The antibody Fv studied here covers a patch of β-strands and adjoining loops on a TRAM domain-containing protein from Verrucomicrobiota. Its heavy chain lies mostly across the strands, while its light chain meets the loops at one side.

Target sequence: MQRPKVDDQLTLLTDTGKAEALCAEVLDDPAVEDGIILKVLARGSFERGQQCWIEDEDGSKIGATVKGVEPKQTIDTEVTLSAVLPSE

Starting Fv: VH: QVQLVQSGAEVKKPGASVKVSCKASGYTFTAFDINWVRQAPGQGLEWMGWIFPSDGDTNYAQKVQGRVTMTADTSTSTAYMDLRSLRSDDTAVYYCARVTLTDDPGNPGFKIVWGQGTTVTVSS VL: DIVMTQTPLSLSVTPGQPASISCKSSQSYVDSDGNTLLYWYLQKPGQPPQLLIYEVSNRDSGVPDRFSGSGSGTDFTLKISRVEAEDVGIYYCMQLYLGIFTFGQGTKVEIK

The predicted pose of the binder on its target:
């Protein structure tokens, strides 16, 4: 999976199921080798410490950990993810 | 290959502390939780909590809250579980474990990799 | 808080006969496709748990096809179509939910 960009449509696969997600922010994470921090807007139940897959529209997947959960509106939740990009 | 290798058996007296180590390899240690699970003799498995290594964030099971400290050393890819004020009912095998994200075409999944276990015996 | 309840807690089986183990979750989940990440493990003495079934019904690599898992909602079942001597041990169901592992009490399977 290539580095996500703002406004990318993503799917989160977690231990509670699938959730459609909109990429809102992408940052490098210098504490994690090949690491990024993503903020996404998604619907569903999320909790800090969940392990998940992030899937792009092509079906490529990367591993991630839920680091933060902030309700924005009654429908949307901002989910902060620590993720690892594949090596080239 | 994801591997978790734990420290050796411990014998402790009531009131002491124990620190079990779990050395991880085969994945990006800093990006994924390490879980701790224990099993008393003749009993079932009990989740104790997780640690996220890059920032030290933790979530502890209520039963051990206040007596456990989980830490990680990112320079050695090693997680630690420190259990204090030991009681005889803390006698157990202690496992570290990691949820592994596997890439199965059309059916992505979650599996758990376990360490070999560390026996802790608490007796007078 | 989730409680996973296994029945029976002990099972004595004649070799070659079927066995069935029930696992019930105290709560059902509504914010997904109704699927629970439900796992079955076999633990032999002195060993860590060995995965048999992941995500309700998927056999792990190398697990014989005499093992099958099924269920939905709060009710899940592990079946062994023909119990063999190597199947002896303690079977655990486990649910992964919101980053937490919750285990059943275990079912001891013995050959009589």
């Amino acid at each position: 999976m290539q580095r996500p960009k703002v406004d990318d449509q993503l799917t989160l696969l977690t231990d509670t199921g699938k959730a459609e997600a909109l990429c809102a922010e992408v940052l490098d994470d210098p504490a994690v080798e090949d690491g990024i921090i993503l903020k996404v807007l998604a619907r569903g139940s999320f909790e800090r410490g969940q392990q998940c897959w992030i899937e792009d529209e092509d079906g490529s997947k990367i591993g991630a950990t839920v680091k933060g959960v902030e309700p924005k509106q009654t429908i949307d939740t901002e989910v902060t993810l620590s993720a690892v990009l594949p090596s080239e | 290959q994801v591997q978790l290798v734990q420290s050796g058996a411990e014998v402790k007296k009531p009131g002491a502390s124990v620190k079990v180590s779990c050395k991880a390899s085969g994945y990006t240690f800093t990006a994924f939780d390490i879980n701790w699970v224990r099993q008393a003799p003749g009993q079932g498995l009990e989740w104790m909590g997780w640690i996220f290594p890059s920032d030290g964030d933790t979530n502890y099971a209520q039963k051990v809250q206040g007596r456990v400290t989980m830490t990680a050393d990112t320079s050695t890819s090693t997680a630690y579980m420190d259990l204090r004020s030991l009681r005889s009912d803390d006698t157990a095998v202690y496992y570290c474990a990691r949820v592994t994200l596997t890439d199965d075409p059309g059916n992505p999944g979650f599996k758990i990799v376990w360490g070999q276990g560390t026996t802790v015996t608490v007796s007078s | 808080d989730i409680v996973m309840t296994q029945t029976p807690l002990s099972l004595s089986v004649t070799p070659g006969q079927p066995a069935s183990i029930s696992c019930k979750s105290s709560q059902s989940y509504v914010d997904s496709d109704g699927n629970t990440l439900l796992y079955w493990y076999l633990q032999k003495p002195g060993q860590p748990p060995q995965l048999l079934i992941y995500e309700v019904s998927n056999r792990d690599s190398g697990v014989p096809d005499r093992f099958s898992g099924s269920g939905s909602g709060t009710d899940f079942t592990l079946k062994i179509s023909r119990v063999e001597a190597e199947d002896v041990g303690i079977y655990y169901c486990m649910q992964l939910y919101l980053g937490i592992f919750t285990f059943g009490q275990g079912t001891k399977v013995e050959i009589k």

Numbering runs sequentially along each chain, and antibody residues are marked heavy or light. Nothing here is measured: the structures are predicted, and the effect of each swap is inferred from how a model rates the interface. Each mutant is built on, and compared with, the best design so far, called the incumbent.

## Mutant 1: heavy S54V and F110K, light L98E

With these three swaps, the modelled interface deteriorates sharply. In the starting design, heavy F110 in CDR-H3 lies against target T14, Q51, C52 and W53. Light L98 in CDR-L3 rests on target T16 and E47, and heavy S54 only grazes target A31 and V32.

The mutant cannot be placed reliably, so its contacts are unknown. Lysine may be a poor substitute for a well-packed ring, and glutamate may repel target E47, but the effects cannot be separated.

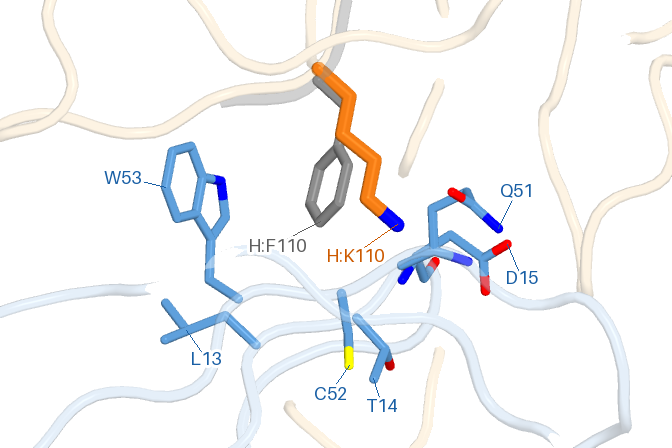
Heavy F110K is overlaid on the earlier pose near target T14, Q51, C52 and W53, with the old side chain gray, the new one orange and target residues blue. In every panel, a dashed line is a polar contact in that particular model; the text goes by what most predictions agree on, which may be fewer bonds.

## Mutant 2: heavy D57K

Heavy D57K on its own sends computed binding far down. The original aspartate, in CDR-H2, forms salt bridges with target R48 and K67. With lysine, the model finds no dependable arrangement of the complex. The likely cause is charge reversal, which turns attraction to these basic residues into repulsion.

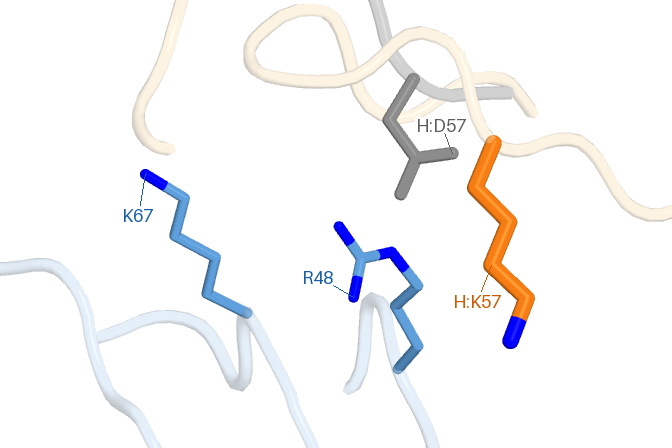
Heavy D57K is shown with target R48 and K67.

## Mutant 3: heavy T28L and S54D

This pair makes the modelled interface much worse. Heavy T28 in CDR-H1 normally sits against target V84, while heavy S54 in CDR-H2 has little contact to lose. The mutant's placement is uncertain, and the old contacts do not explain so large a drop or identify the swap responsible.

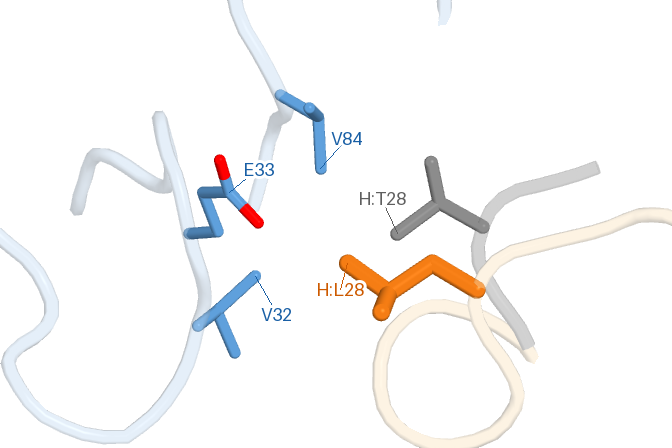
Heavy T28L appears beside target V32, E33 and V84.

## Mutant 4: heavy D33H, F52Y and D57A

Computed binding falls steeply when these swaps are combined. In the incumbent, heavy D33 hydrogen-bonds to target Q51, heavy F52 lies over target T65 and K67, and heavy D57 pairs with target R48 and K67.

No trustworthy complex emerges. Alanine cannot make salt bridges, which would fit a need for acid at heavy 57, though the other swaps may also contribute.

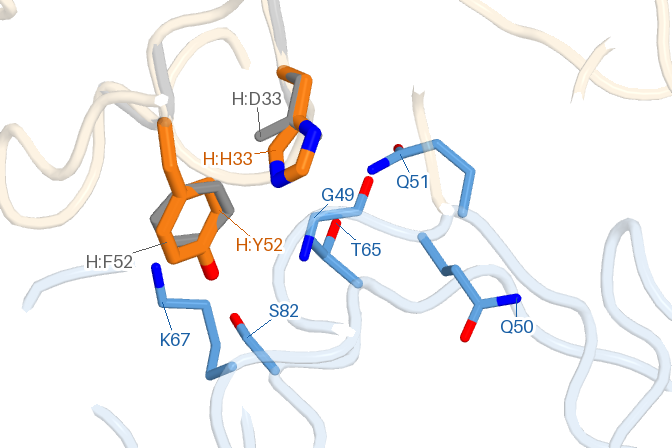
Heavy F52Y and D33H are laid onto the earlier pose near target Q51, T65 and K67.

## Mutant 5: light Y97Q

After light Y97Q, the modelled interface deteriorates badly. The tyrosine, in CDR-L3, leans on target T16, and the glutamine version has no well-defined docking position. That modest contact hardly accounts for the size of the loss, so the reason remains open. The starting design is still the incumbent.

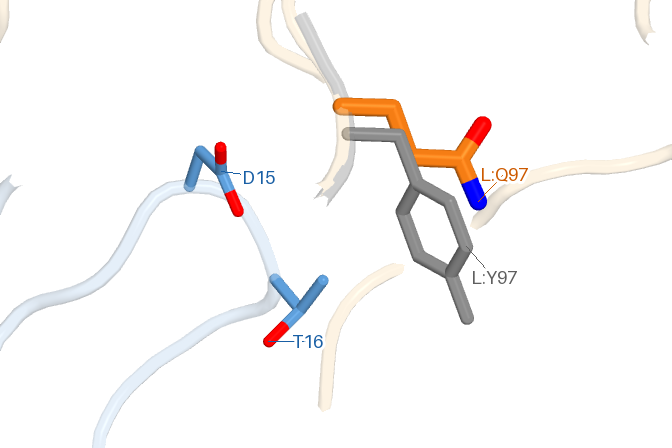
Light Y97Q is drawn with target D15 and T16.

## Mutant 6: heavy T100W, light D31N and L98Y

These three swaps improve the modelled interface, and all are carried forward. Light Y98 keeps the leucine's backbone hydrogen bond to target D15 and its packing on T16 and E47, and now also reaches target S45, F46 and Q50. A broad ring plausibly covers these loops better.

Light N31 in CDR-L1 retains a hydrogen bond to the target S45 backbone, loses the one to its side chain, and gains hydrogen bonds to target T16 and packing on T16 and G17. Heavy 100 makes no lasting contact as either residue, but its CDR-H3 neighbours shift. Heavy T102 and D103 engage target W53 as heavy G109 and F110 release it, and heavy D103 forms a salt bridge with target K61. The credit belongs to the set.

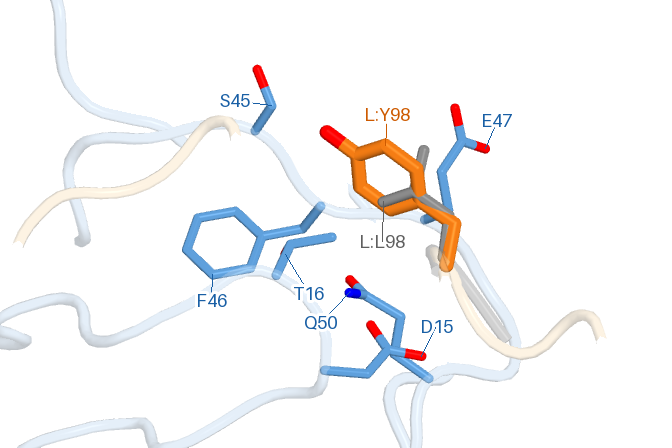
Light L98Y is shown among target D15, T16, S45, F46, E47 and Q50.

## Mutant 7: heavy L101D

Computed binding drops a long way with heavy L101D. The leucine, in CDR-H3, covers target C52, W53 and G63, whereas the aspartate leaves the model unsure where the antibody belongs. Burying a charge against this largely nonpolar patch probably costs water contacts without offering a partner in return.

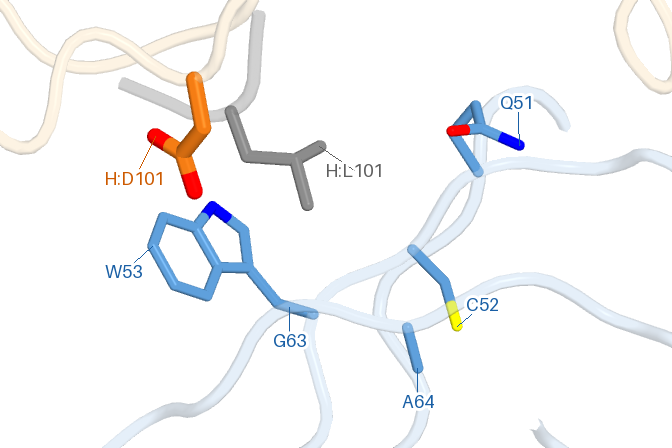
Heavy L101D is superimposed on the earlier pose beside target C52, W53 and G63.

## Mutant 8: light Y97R

Light Y97R raises computed binding and joins the incumbent. The arginine only brushes target D15 and T16, where tyrosine rested on T16, while neighbouring light Y98 gains a hydrogen bond to target S45.

Positive charge near the acidic D15 may help, although no salt bridge appears. Glutamine, which fared poorly here in the starting design, lacks that charge. A ring is evidently not required in the present background.

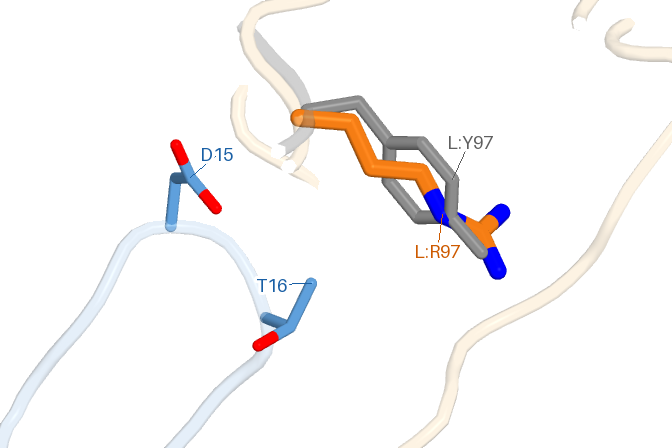
Light Y97R sits next to target D15 and T16.

## Mutant 9: heavy F52D

The modelled interface suffers heavily from heavy F52D. The aspartate makes a salt bridge with target K67, but gives up the ring's packing on T65 and K67. Heavy F32 also loses target A64 and V84, and heavy D33 stops packing on target Q51, although light R97 settles onto target T16.

The new ion pair seems a poor trade for the ring, perhaps because heavy D55 and D57 already supply K67 with acidic partners.

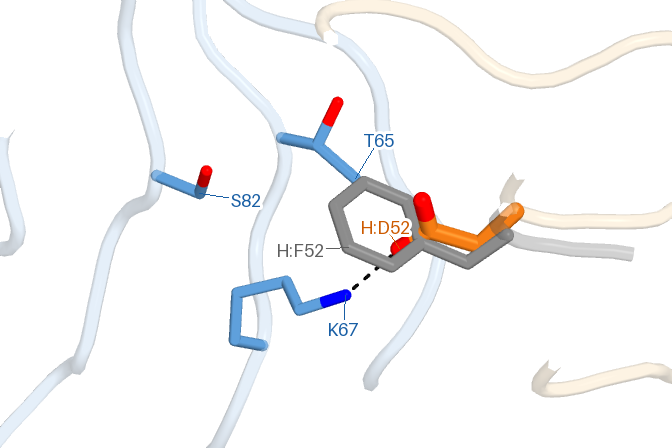
Heavy F52D is pictured with target T65, K67 and S82.

## Mutant 10: heavy A31V, light L37Y

Together these swaps lift computed binding, and both are kept. Heavy V31 in CDR-H1 preserves the backbone hydrogen bond to target T65 and adds packing on target V32 and V84. Light Y37 in CDR-L1 contacts target D15, as leucine did.

Elsewhere, heavy T30 meets target V32, heavy D103 packs against target K61 and heavy F110 against target Q51, while heavy F32 leaves target V84. Valine filling a nonpolar space is an appealing explanation, but neither swap is tested alone.

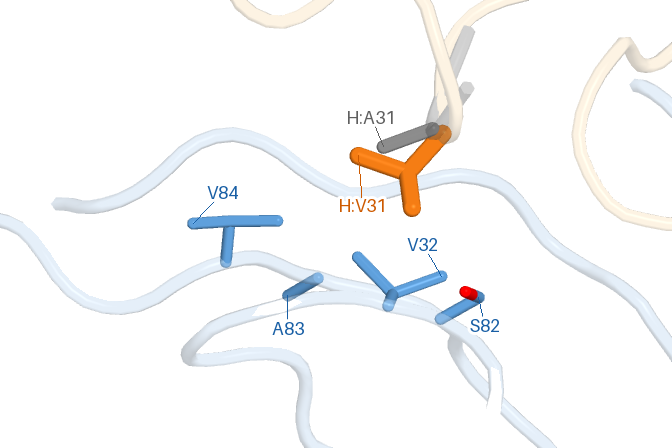
Heavy A31V is shown near target V32, S82, A83 and V84.

## Mutant 11: heavy T30R and G109F

With this pair, the modelled interface deteriorates. Heavy R30 touches target V32 just as threonine did. Heavy G109 has by now regained its backbone hydrogen bond to target W53, but phenylalanine there makes no persistent contact. Heavy D103 also loses its salt bridge and packing with target K61, and light D33 leaves target G17.

Glycine may permit a CDR-H3 shape that phenylalanine cannot adopt, though a cost from the arginine is not excluded.

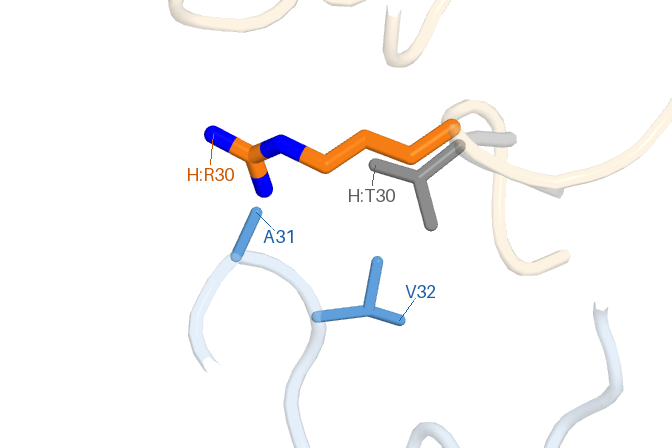
Heavy T30R appears with target A31 and V32.

## Mutant 12: heavy T28L and P108L, light L96R

Computed binding goes down drastically for this combination. In the incumbent, heavy T28 touches target V84, heavy P108 nestles against target L13, W53 and K61, and light L96 lies on target D15. The predicted complex is too uncertain to reveal new contacts. Heavy T28L has now appeared in two poor mutants, but always in company, so it is only a suspect.

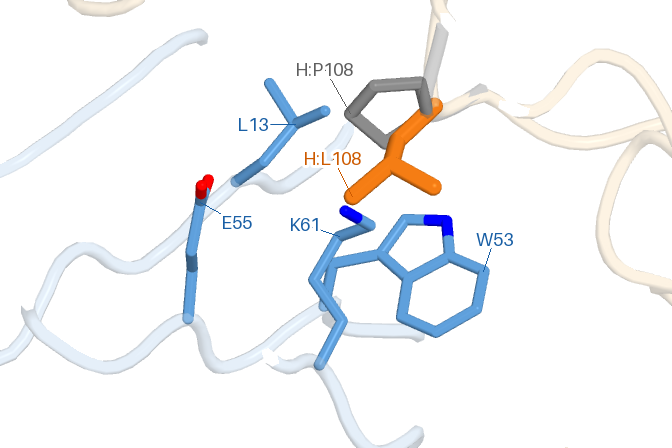
Heavy P108L is placed on the earlier pose near target L13, W53, E55 and K61.

## Mutant 13: light Y98W

Light Y98W leaves computed binding about level, so tyrosine stays. Tryptophan keeps the backbone hydrogen bond to target D15 and covers the same T16, S45, F46 and E47, but lacks the hydrogen bond to S45. Aromatic coverage appears to matter more here than the hydroxyl.

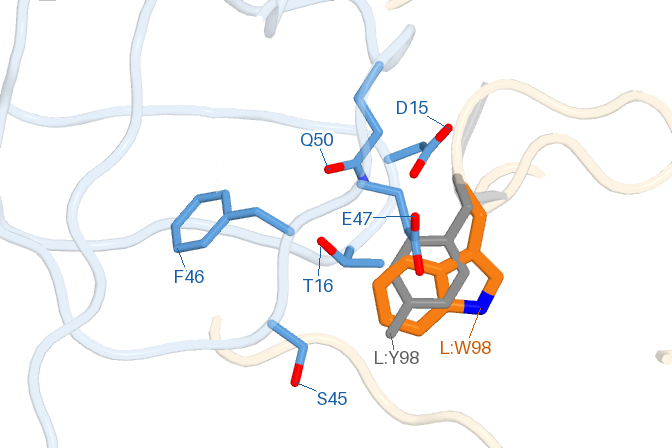
Light Y98W is drawn amid target D15, T16, S45, F46, E47 and Q50.

## Mutant 14: heavy W50R and F52L

These CDR-H2 swaps degrade the modelled interface severely. Heavy W50 lies against target R48 and G49. Arginine keeps the G49 contact but brings positive charge close to R48. Heavy L52 still touches target T65 and K67, yet misses S82, which phenylalanine reaches. Heavy D33 also loses its hold on target Q51, and heavy T30 leaves target V32. Repulsion and reduced packing could both contribute.

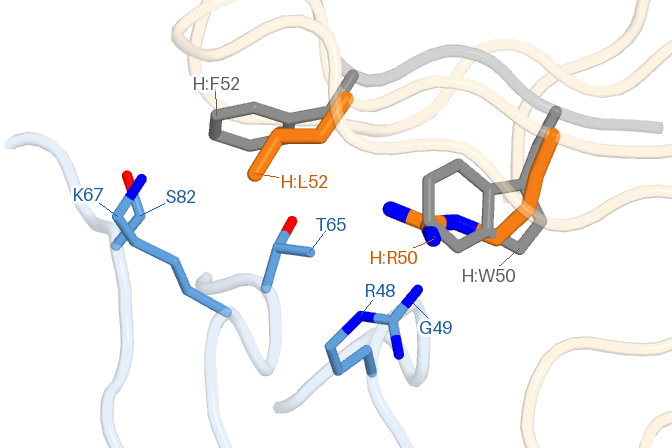
Heavy W50R and F52L are shown with target R48, G49, T65, K67 and S82.

## Mutant 15: heavy P108T, light S32G

The modelled interface holds roughly steady under these swaps, and neither is adopted. Heavy T108 retains target W53 and K61 but loses L13. Light G32 gives up the serine's hydrogen bond to the target K18 backbone and just skims T16, while light Y29 gains packing on target D15 and T16. The gains may offset the losses.

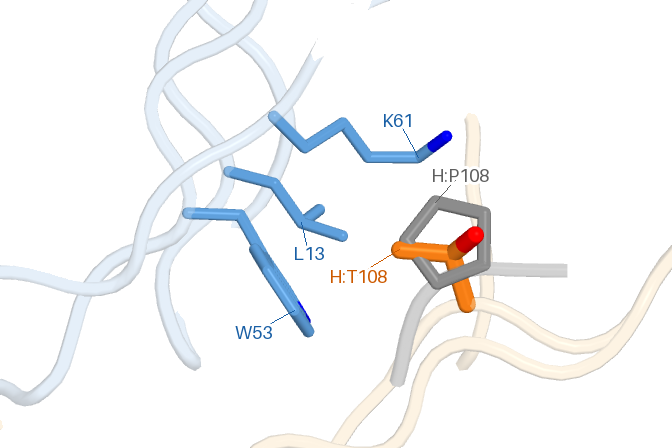
Heavy P108T is seen beside target L13, W53 and K61.

## The resulting design

The best design overall is mutant 10, carrying heavy A31V and T100W with light D31N, L37Y, Y97R and L98Y. Its interface is confidently modelled, and its computed binding is far above that of the start.

Final Fv: VH: QVQLVQSGAEVKKPGASVKVSCKASGYTFTVFDINWVRQAPGQGLEWMGWIFPSDGDTNYAQKVQGRVTMTADTSTSTAYMDLRSLRSDDTAVYYCARVWLTDDPGNPGFKIVWGQGTTVTVSS VL: DIVMTQTPLSLSVTPGQPASISCKSSQSYVNSDGNTYLYWYLQKPGQPPQLLIYEVSNRDSGVPDRFSGSGSGTDFTLKISRVEAEDVGIYYCMQLRYGIFTFGQGTKVEIK

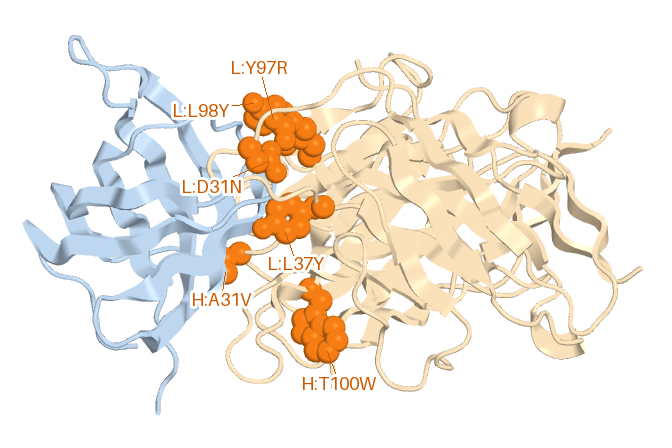
The whole final complex has the target in pale blue, the binder in pale orange and the side chains that differ from the start as orange spheres.

The predictions favor acid facing target R48 and K67, supplied by heavy D55 and D57, with the rings of heavy W50 and F52 alongside. Around target W53 they favor nonpolar packing from heavy L101 and F110, with heavy D103 pairing with target K61 and glycine retained at heavy 109. Heavy D33 hydrogen-bonds to target Q51, and a small hydrophobic side chain at heavy 31 appears to suit target V32 and V84. On the loops, the predictions favor an aromatic at light 98 and arginine at light 97, with the CDR-L3 backbone bonded to target D15.

They disfavor lysine at heavy 57 and probably other positive charge close to target R48, along with aspartate at heavy 52 or 101 and glutamine at light 97. Even a new salt bridge can be a poor bargain on this surface when it displaces good packing.